# A nanobody against an ArnR1-like winged helix-turn-helix protein

The starting design was a 113-residue nanobody that laid its three binding loops across a mostly helical face of an ArnR1-like winged helix-turn-helix domain-containing protein from Nitrososphaerota. All structures and binding effects described here, however plausible, were computed rather than measured.

Target: MAAVVISEHNPNTIVKILETALAGSGATVTKLIDKSHLTEYPDKLKIYLSILENHGLISYHKGDGAYRTTYKGMQFLRTYNRTIELLSNLEKDYK

Starting nanobody: QVQLQESGGGLVQAGGSLRLSCAASGNVSSGYYMGWYRQAPGKEREFVAAIGLFSTLNYADSVKGRFTISRDNAKNTVYLQMNSLKPEDTAVYYCASGFLLYWGQGTQVTVSS

A model of the two together, with the target as the first chain:
């Protein structure tokens, strides 16, 4: 069994936030809550955004009130994508 | 490494429909991020729609309710169904993969009044 161990945070939620904030001119908090399935846990989104912003994966743009995925955030997504591709290939061989 | 080929563009009257296809070949993994962007003459390339790693859908506000993105993982192909087309939708449409790392050559969509 291969498990992705991320400290306190679901990596799928991080990916959804970064993908949503990559789309178009970014994403407002309302859009991020909806797309990350955190409607009932808005404080949890704030924790994710704080962590992502502190590590330079996302940035807040005051002019339009939107978060945008940075270049470093895109590199994170590309690396994550390659990792699940490799895991998917292992799963095919296992089956 | 990845080649993307768009198809399905053309000339259509306002109110009409078109379906764009983006076929991916090469070192492609099924089920991953793919998106559509468009560029009108004299304008910056703008986001249209994307389907993400967990099938999360994102649309530009200007196309919500009119355009639908979908993915056929068996064919490594992404579709953009464009309904209720308007003259302002006129642009070259590009597909993108690998989180904007790979781009197709584009397909022209022209919407006449």
């Amino acid at each position: 069994m291969a498990a992705v161990v991320i400290s306190e945070h679901n990596p799928n939620t991080i990916v959804k936030i970064l993908e949503t904030a990559l789309a178009g001119s970014g994403a407002t908090v309302t859009k991020l809550i909806d797309k990350s399935h955190l409607t009932e846990y808005p404080d949890k989104l704030k924790i994710y955004l704080s962590i992502l912003e502190n590590h330079g994966l996302i940035s807040y743009h005051k002019g339009d009130g939107a978060y945008r995925t940075t270049y470093k955030g895109m590199q994170f997504l590309r690396t994550y994508n390659r990792t699940i591709e490799l895991l998917s290939n292992l799963e095919k061989d296992y089956k | 490494q990845v080649q993307l080929q768009e198809s399905g563009g053309g000339l259509v009257q306002a109110g009409g429909s078109l379906r764009l296809s983006c076929a991916a070949s090469g070192n492609v993994s099924s089920g991953y991020y793919m998106g559509w962007y468009r560029q009108a003459p004299g304008k910056e390339r703008e986001f249209v729609a994307a389907i993400g790693l967990f099938s999360t859908l994102n649309y530009a506000d200007s196309v919500k309710g009119r355009f639908t993105i979908s993915r056929d993982n068996a064919k490594n192909t992404v579709y953009l169904q464009m309904n209720s087309l308007k003259p302002e939708d006129t642009a070259v449409y590009y597909c993108a993969s690998g989180f904007l790392l790979y781009w197709g050559q584009g397909t022209q969509v022209t919407v006449s009044s």

Numbering runs sequentially along each chain, not by an antibody scheme. CDR1 lay by the target's Asn81 and Glu85, CDR2 reached from Asn12 to Lys35, and CDR3 sat against Arg78. Framework residue Phe47 covered the target's Ala23 and Gly24. Every mutation was made in the nanobody, on the best design so far, called the baseline.

## The three loops

The first mutant had serine in place of Tyr32, which had rested on the target's Asn81 and Glu85. The predicted verdict was an equivalent binder, and the baseline stood. Serine only grazed those residues, and Gly98 lost its backbone hydrogen bond to the target's Arg78. The ring apparently contributed little overall.

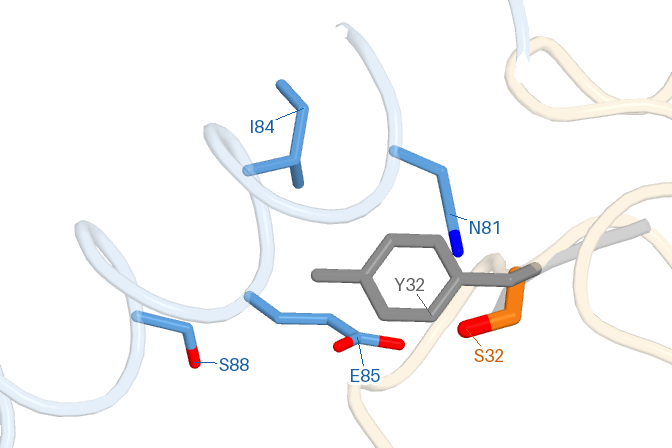
Serine in place of Tyr32 near Asn81 and Glu85, with the old side chain gray, the new one orange and target residues blue. Only one of the repeated predictions is pictured each time, with dashes for its possible hydrogen bonds; only those that persist from model to model count as bonds in the text.

Next came leucine in place of Phe54, aspartate in place of Leu57 and tyrosine in place of Leu100. On the target, Phe54 had touched Asn12, Val15, Lys16 and Tyr80, Leu57 had a backbone hydrogen bond to Lys35, and Leu100 had brushed Leu22, Met74 and Arg78. Predicted affinity fell below the baseline's. Asp57 added a salt bridge to Lys35 and Tyr100 met Leu22 and Met74, but Leu54 let go of Val15 and Tyr80. That lost hydrophobic contact may have outweighed the gains.

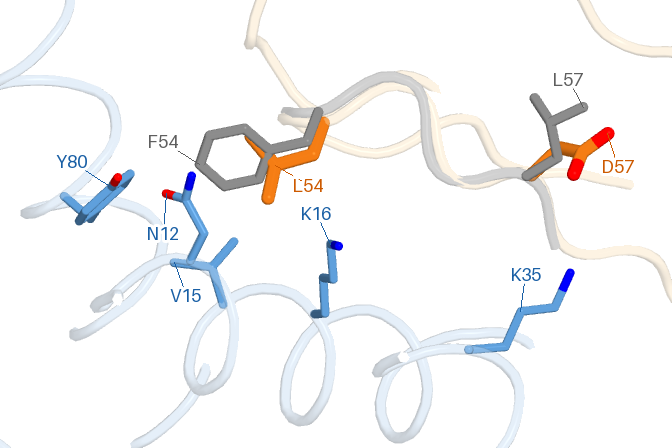
Leucine in place of Phe54 and aspartate in place of Leu57, with the target's Val15, Lys35 and Tyr80.

Another mutant had isoleucine in place of Leu57, lysine in place of Asn58 and phenylalanine in place of Leu100. Of the old residues, Asn58 had touched the target's Ala23, between the Lys35 bond of Leu57 and the light contacts of Leu100. Modelled binding was severely impaired. No reliable pose emerged, so contacts could not explain the loss.

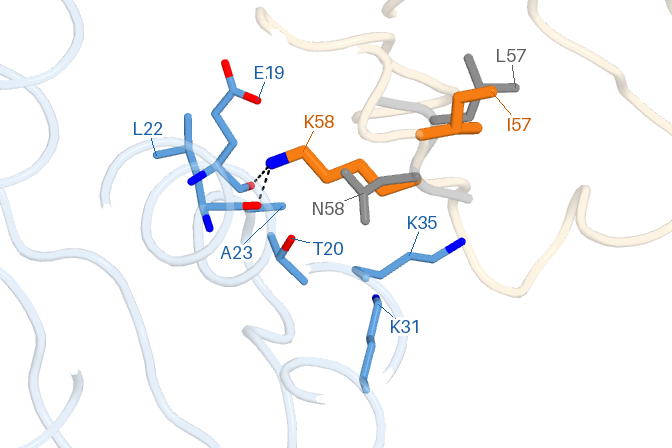
Lysine in place of Asn58 and isoleucine in place of Leu57, with the target's Ala23, Lys31 and Lys35.

Phenylalanine in place of Asn58 then came with aspartate in place of Gly98 and tyrosine in place of Phe99. Asn58 had touched Ala23, Gly98 and Phe99 had backbone hydrogen bonds to Arg78, and the Phe99 ring had met the target's Glu19, Leu77, Arg78 and Asn81. The prediction was an improved binder, which became the baseline.

Phe58 spread across the target's Glu19, Thr20, Ala23 and Lys35. Tyr99 left Asn81, reached Leu22 and Met74, and hydrogen-bonded to Glu19, while both backbone bonds survived. Broader packing and a well-placed hydroxyl probably helped, though no single mutation could be credited.

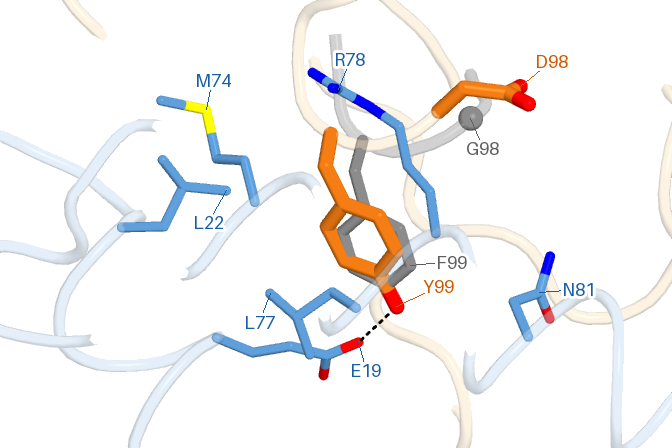
Tyrosine in place of Phe99 and aspartate in place of Gly98, with the target's Glu19, Leu22, Met74 and Arg78.

## CDR1 and the CDR2 turn

Serine in place of Tyr32 was tried again, now that the tyrosine only skimmed the target's Asn81. Affinity was predicted to rise, and this mutant became the baseline. Serine made little contact itself, but Ser30 gained a backbone hydrogen bond to Glu85 and Leu53 reached Asn81, while Phe54 left Lys16. Removing the ring may have let the loops settle, a benefit that depended on the surrounding sequence.

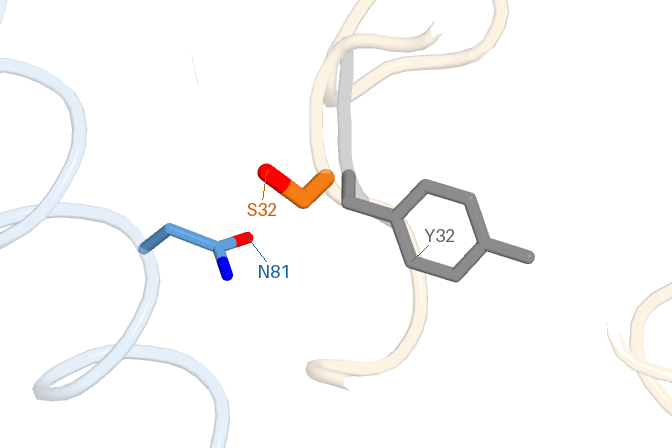
Serine in place of Tyr32, beside the target's Asn81.

The following mutant had proline in place of Ser29, which had lightly touched the target's Asn81, Arg82 and Glu85. Predicted binding was preserved, leaving the baseline unchanged. Pro29 leaned on Arg82 and Asp98 on Arg78, evidently with little net effect.

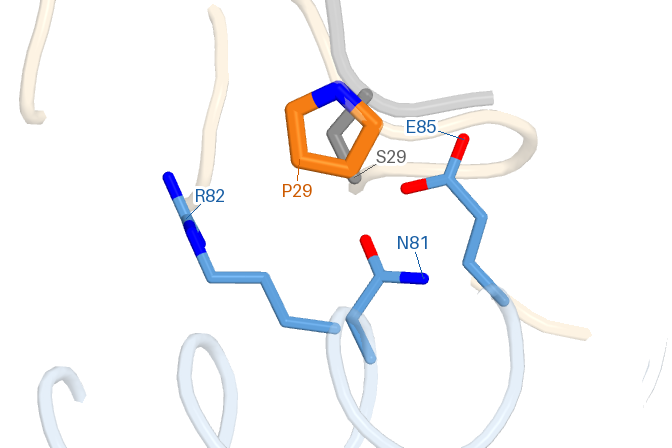
Proline in place of Ser29, near the target's Asn81, Arg82 and Glu85.

Leucine in place of Tyr33 changed a ring that lay against the target's Glu19 and Leu22. The computed verdict was an impaired binder. Leucine hardly reached either residue. Phe54 regained Lys16, but the Ser30 bond to Glu85 vanished, as did the contacts of Leu53 with Asn81 and Tyr99 with Met74. The ring probably both filled space and steadied its neighbours.

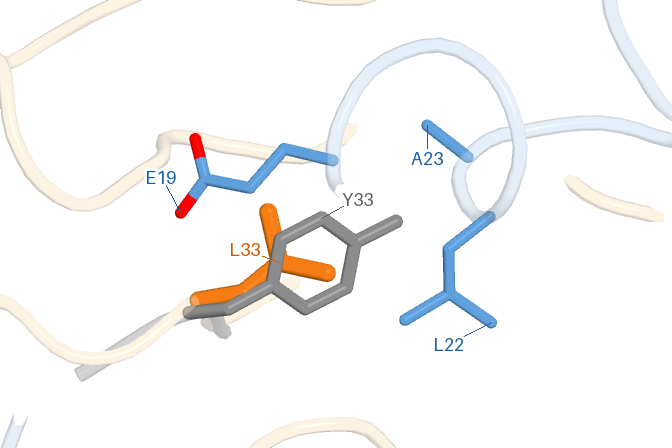
Leucine in place of Tyr33, facing the target's Glu19, Leu22 and Ala23.

In CDR2, leucine in place of Gly52 was combined with glycine in place of Ser55 and serine in place of Thr56. Gly52 and Thr56 had grazed the target's Glu19, and Ser55 had no lasting contact. The mutant showed a predicted loss of affinity. Leu52 pressed against Glu19, while Phe58 left that residue and picked up Lys31. The added bulk may have displaced the ring, although it was not tested alone.

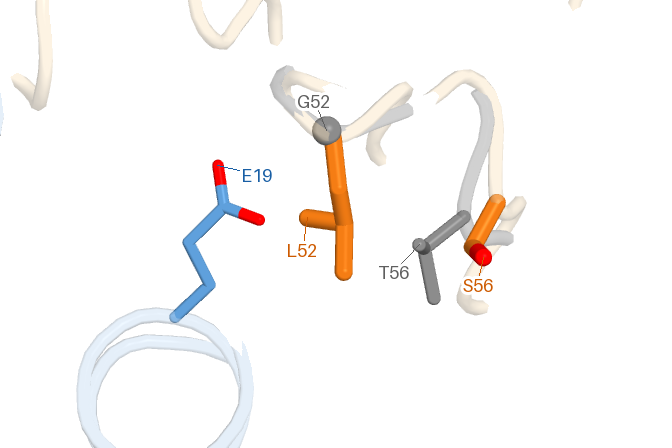
Leucine in place of Gly52 and serine in place of Thr56, near the target's Glu19.

Asparagine in place of Ser29 revisited the light contacts with the target's Asn81, Arg82 and Glu85. Modelled binding held steady, and the baseline stayed. Asparagine was just as peripheral, and Leu53 lost Asn81, suggesting that neither mattered much here.

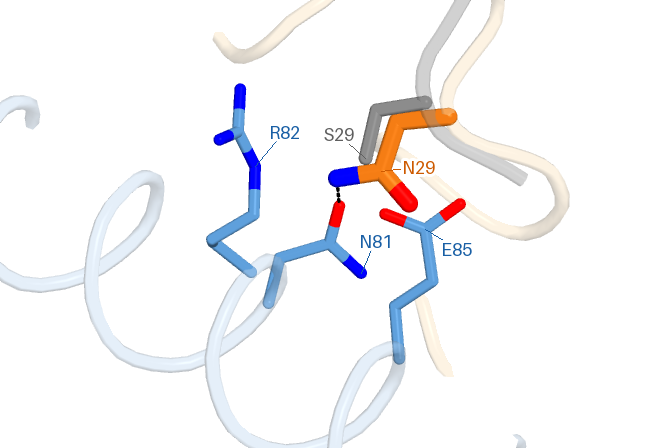
Asparagine in place of Ser29, near the target's Asn81, Arg82 and Glu85.

## The surface around Glu19

Lysine in place of Phe58 altered the side chain spanning the target's Glu19, Thr20, Ala23 and Lys35. The prediction was a far weaker binder. Lysine retained only Thr20 and Ala23, and Leu57 lost its backbone bond to Lys35. A flexible cation probably could not replace a flat ring, and the target's nearby lysines may have repelled it, consistent with the earlier mutant containing Lys58.

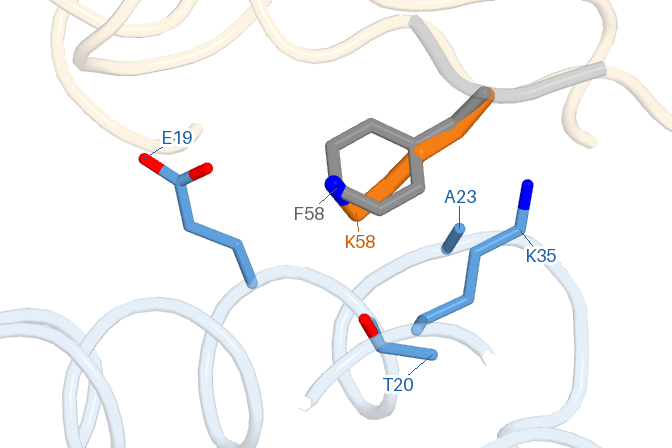
Lysine in place of Phe58, with the target's Glu19, Thr20, Ala23 and Lys35.

The next mutant had tryptophan in place of Ser29, glutamine in place of Phe58 and valine in place of Leu100. Ser29 had been peripheral, Phe58 had covered its broad patch, and Leu100 now rested on the target's Leu22 and Met74. Computed affinity dropped far below the baseline's.

Trp29 reached Asn81, Ile84 and Glu85, but Gln58 held only Thr20, with a hydrogen bond, and Val100 made only glancing contact. Ser30 lost its bond to Glu85, Phe54 left Val15 and Tyr99 left Met74. The new contacts seemed poor compensation for so much lost packing.

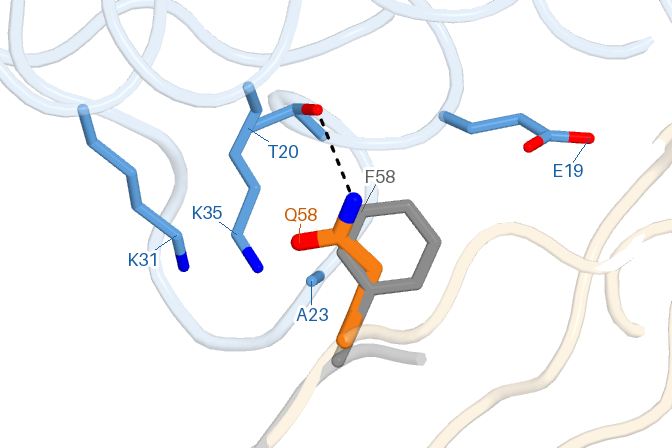
Glutamine in place of Phe58, with the target's Glu19, Thr20, Ala23 and Lys35.

Leucine in place of Tyr99 changed the residue that hydrogen-bonded to the target's Glu19 and touched Leu22, Met74, Leu77 and Arg78. Predicted binding was greatly impaired. Leucine kept Leu77, Arg78 and the backbone bond, but lost the rest. Hydrophobicity alone appeared insufficient without the tyrosine's reach and hydroxyl.

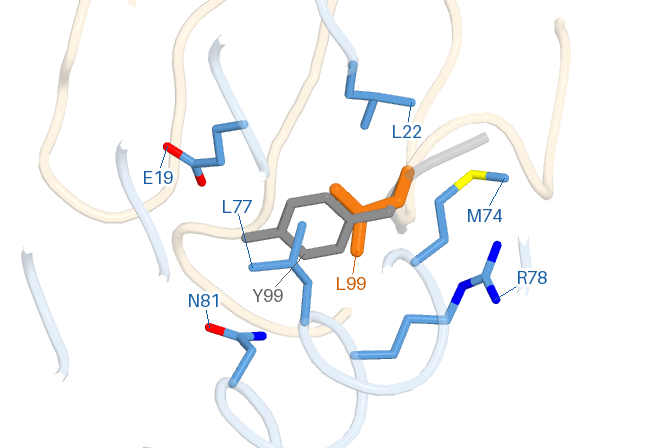
Leucine in place of Tyr99, among the target's Glu19, Leu22, Met74, Leu77 and Arg78.

## The helix bearing Arg78 and Arg82

Proline in place of Ser29 returned, with asparagine in place of Gly31 and glycine in place of Ser55. Ser29 and Gly31 had skimmed the target around Asn81, and Ser55 had no stable partner. The modelled verdict was an improved binder, and it became the baseline.

Pro29 met Arg82 and Asp98 met Arg78, while Leu53 left Val15. Asn31 and Gly55 added no firm contact. Since proline alone had made the same new contacts without a gain, these did not explain the result, and loop shape may have contributed.

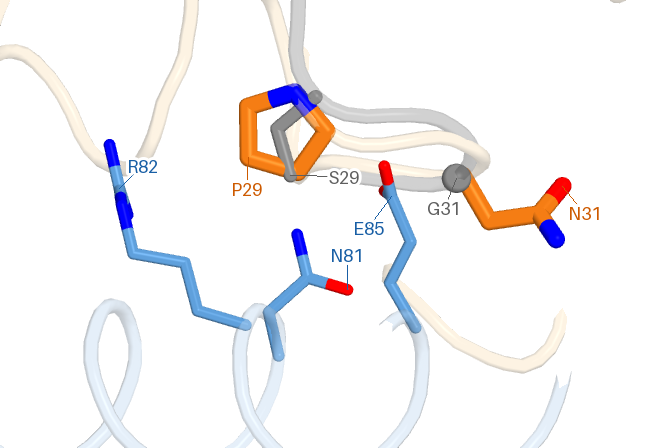
Proline in place of Ser29 and asparagine in place of Gly31, near the target's Asn81, Arg82 and Glu85.

Tyrosine in place of Leu101 changed a residue lying against the target's Arg78. Predicted affinity matched the baseline, which was kept. Tyrosine maintained the contact, though Asp98 lost its backbone bond to Arg78. Either side chain could apparently cover the arginine.

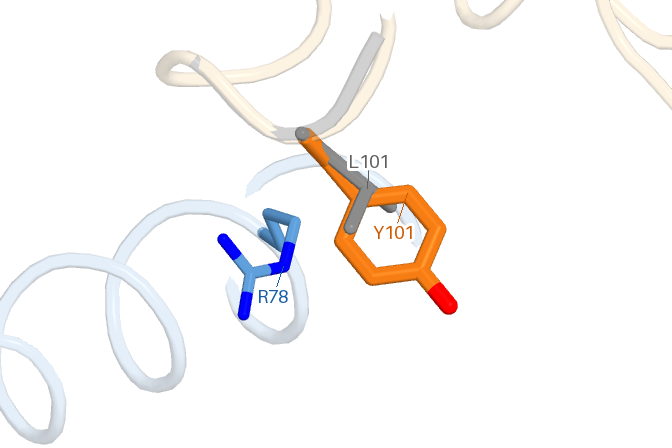
Tyrosine in place of Leu101, beside the target's Arg78.

Glycine in place of Phe54 and of Leu100 came with glutamate in place of Leu101. The old residues had covered the target's Asn12 and Val15, Leu22 and Met74, and Arg78, respectively. Computed binding was sharply impaired. Glu101 formed a salt bridge with Arg78, but the glycines all but abandoned their patches. Again, a charge pair seemed unable to repay lost hydrophobic contact.

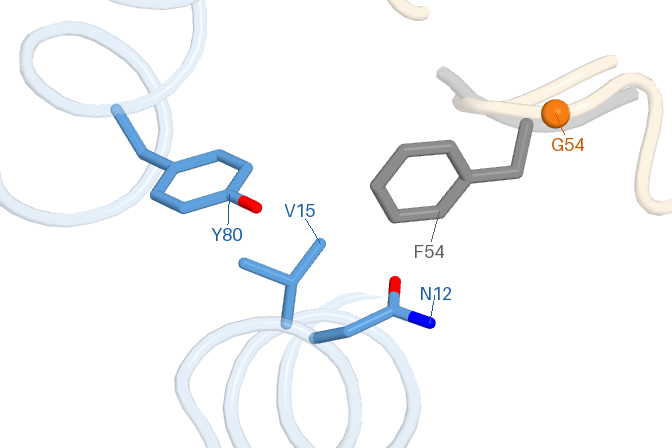
Glycine in place of Phe54, with the target's Asn12, Val15 and Tyr80.

Histidine in place of Tyr99 was combined with tyrosine in place of both Leu100 and Leu101. Tyr99 had bridged the target's Glu19 and Arg78, Leu100 had touched Leu22 and Met74, and Leu101 had lain on Arg78. The predicted verdict was a much poorer binder.

His99 kept only Leu22 and Leu77, losing both hydrogen bonds, and Asp98 lost its backbone bond too. Tyr100 held only Leu22, and Tyr101 stayed on Arg78. Leu53 and Phe54 gained some contacts, but losing Tyr99 was the likeliest cause, given its sensitivity to leucine.

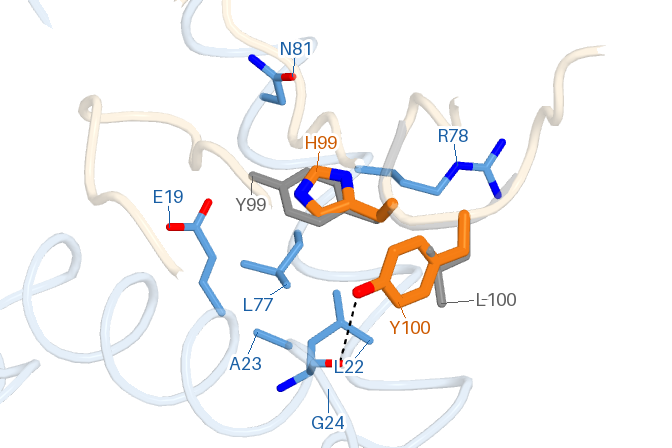
Histidine in place of Tyr99 and tyrosine in place of Leu100, with the target's Glu19, Leu22, Leu77 and Arg78.

## The whole interface

The best design carried Pro29, Asn31, Ser32, Gly55, Phe58, Asp98 and Tyr99, and was predicted to bind far better than the start. Its confidently modelled interface included a salt bridge from Asp98 to the target's Arg82.

Final nanobody: QVQLQESGGGLVQAGGSLRLSCAASGNVPSNSYMGWYRQAPGKEREFVAAIGLFGTLFYADSVKGRFTISRDNAKNTVYLQMNSLKPEDTAVYYCASDYLLYWGQGTQVTVSS

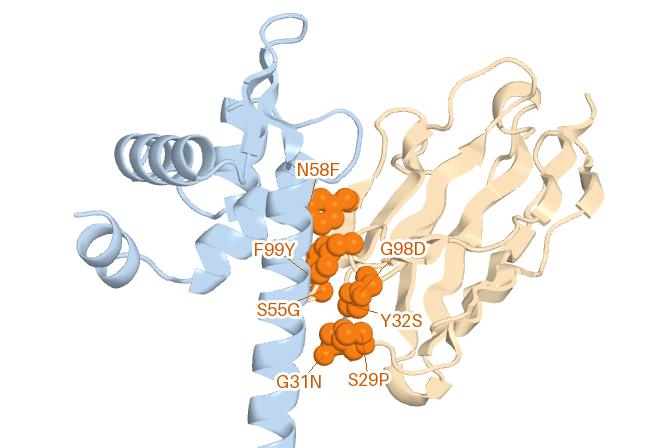
The final complex, with the target pale blue, the nanobody pale orange and side chains that differ from the start as orange spheres.

The predictions favored three aromatic residues around the target's Glu19: Tyr33 reaching Leu22, Phe58 spanning Thr20, Ala23 and Lys35, and Tyr99 hydrogen-bonding to Glu19 while covering Leu22, Met74, Leu77 and Arg78. On evidence from combined mutations, they also favored Phe54 over Val15, Leu100 over Leu22 and Met74, and Asp98 by the arginines. Serine suited position 32 in the later background, while positions 29 and 101 tolerated some variety. The predictions argued against shrinking the central rings, putting lysine at 58, crowding position 52, or trading hydrophobic coverage for a salt bridge.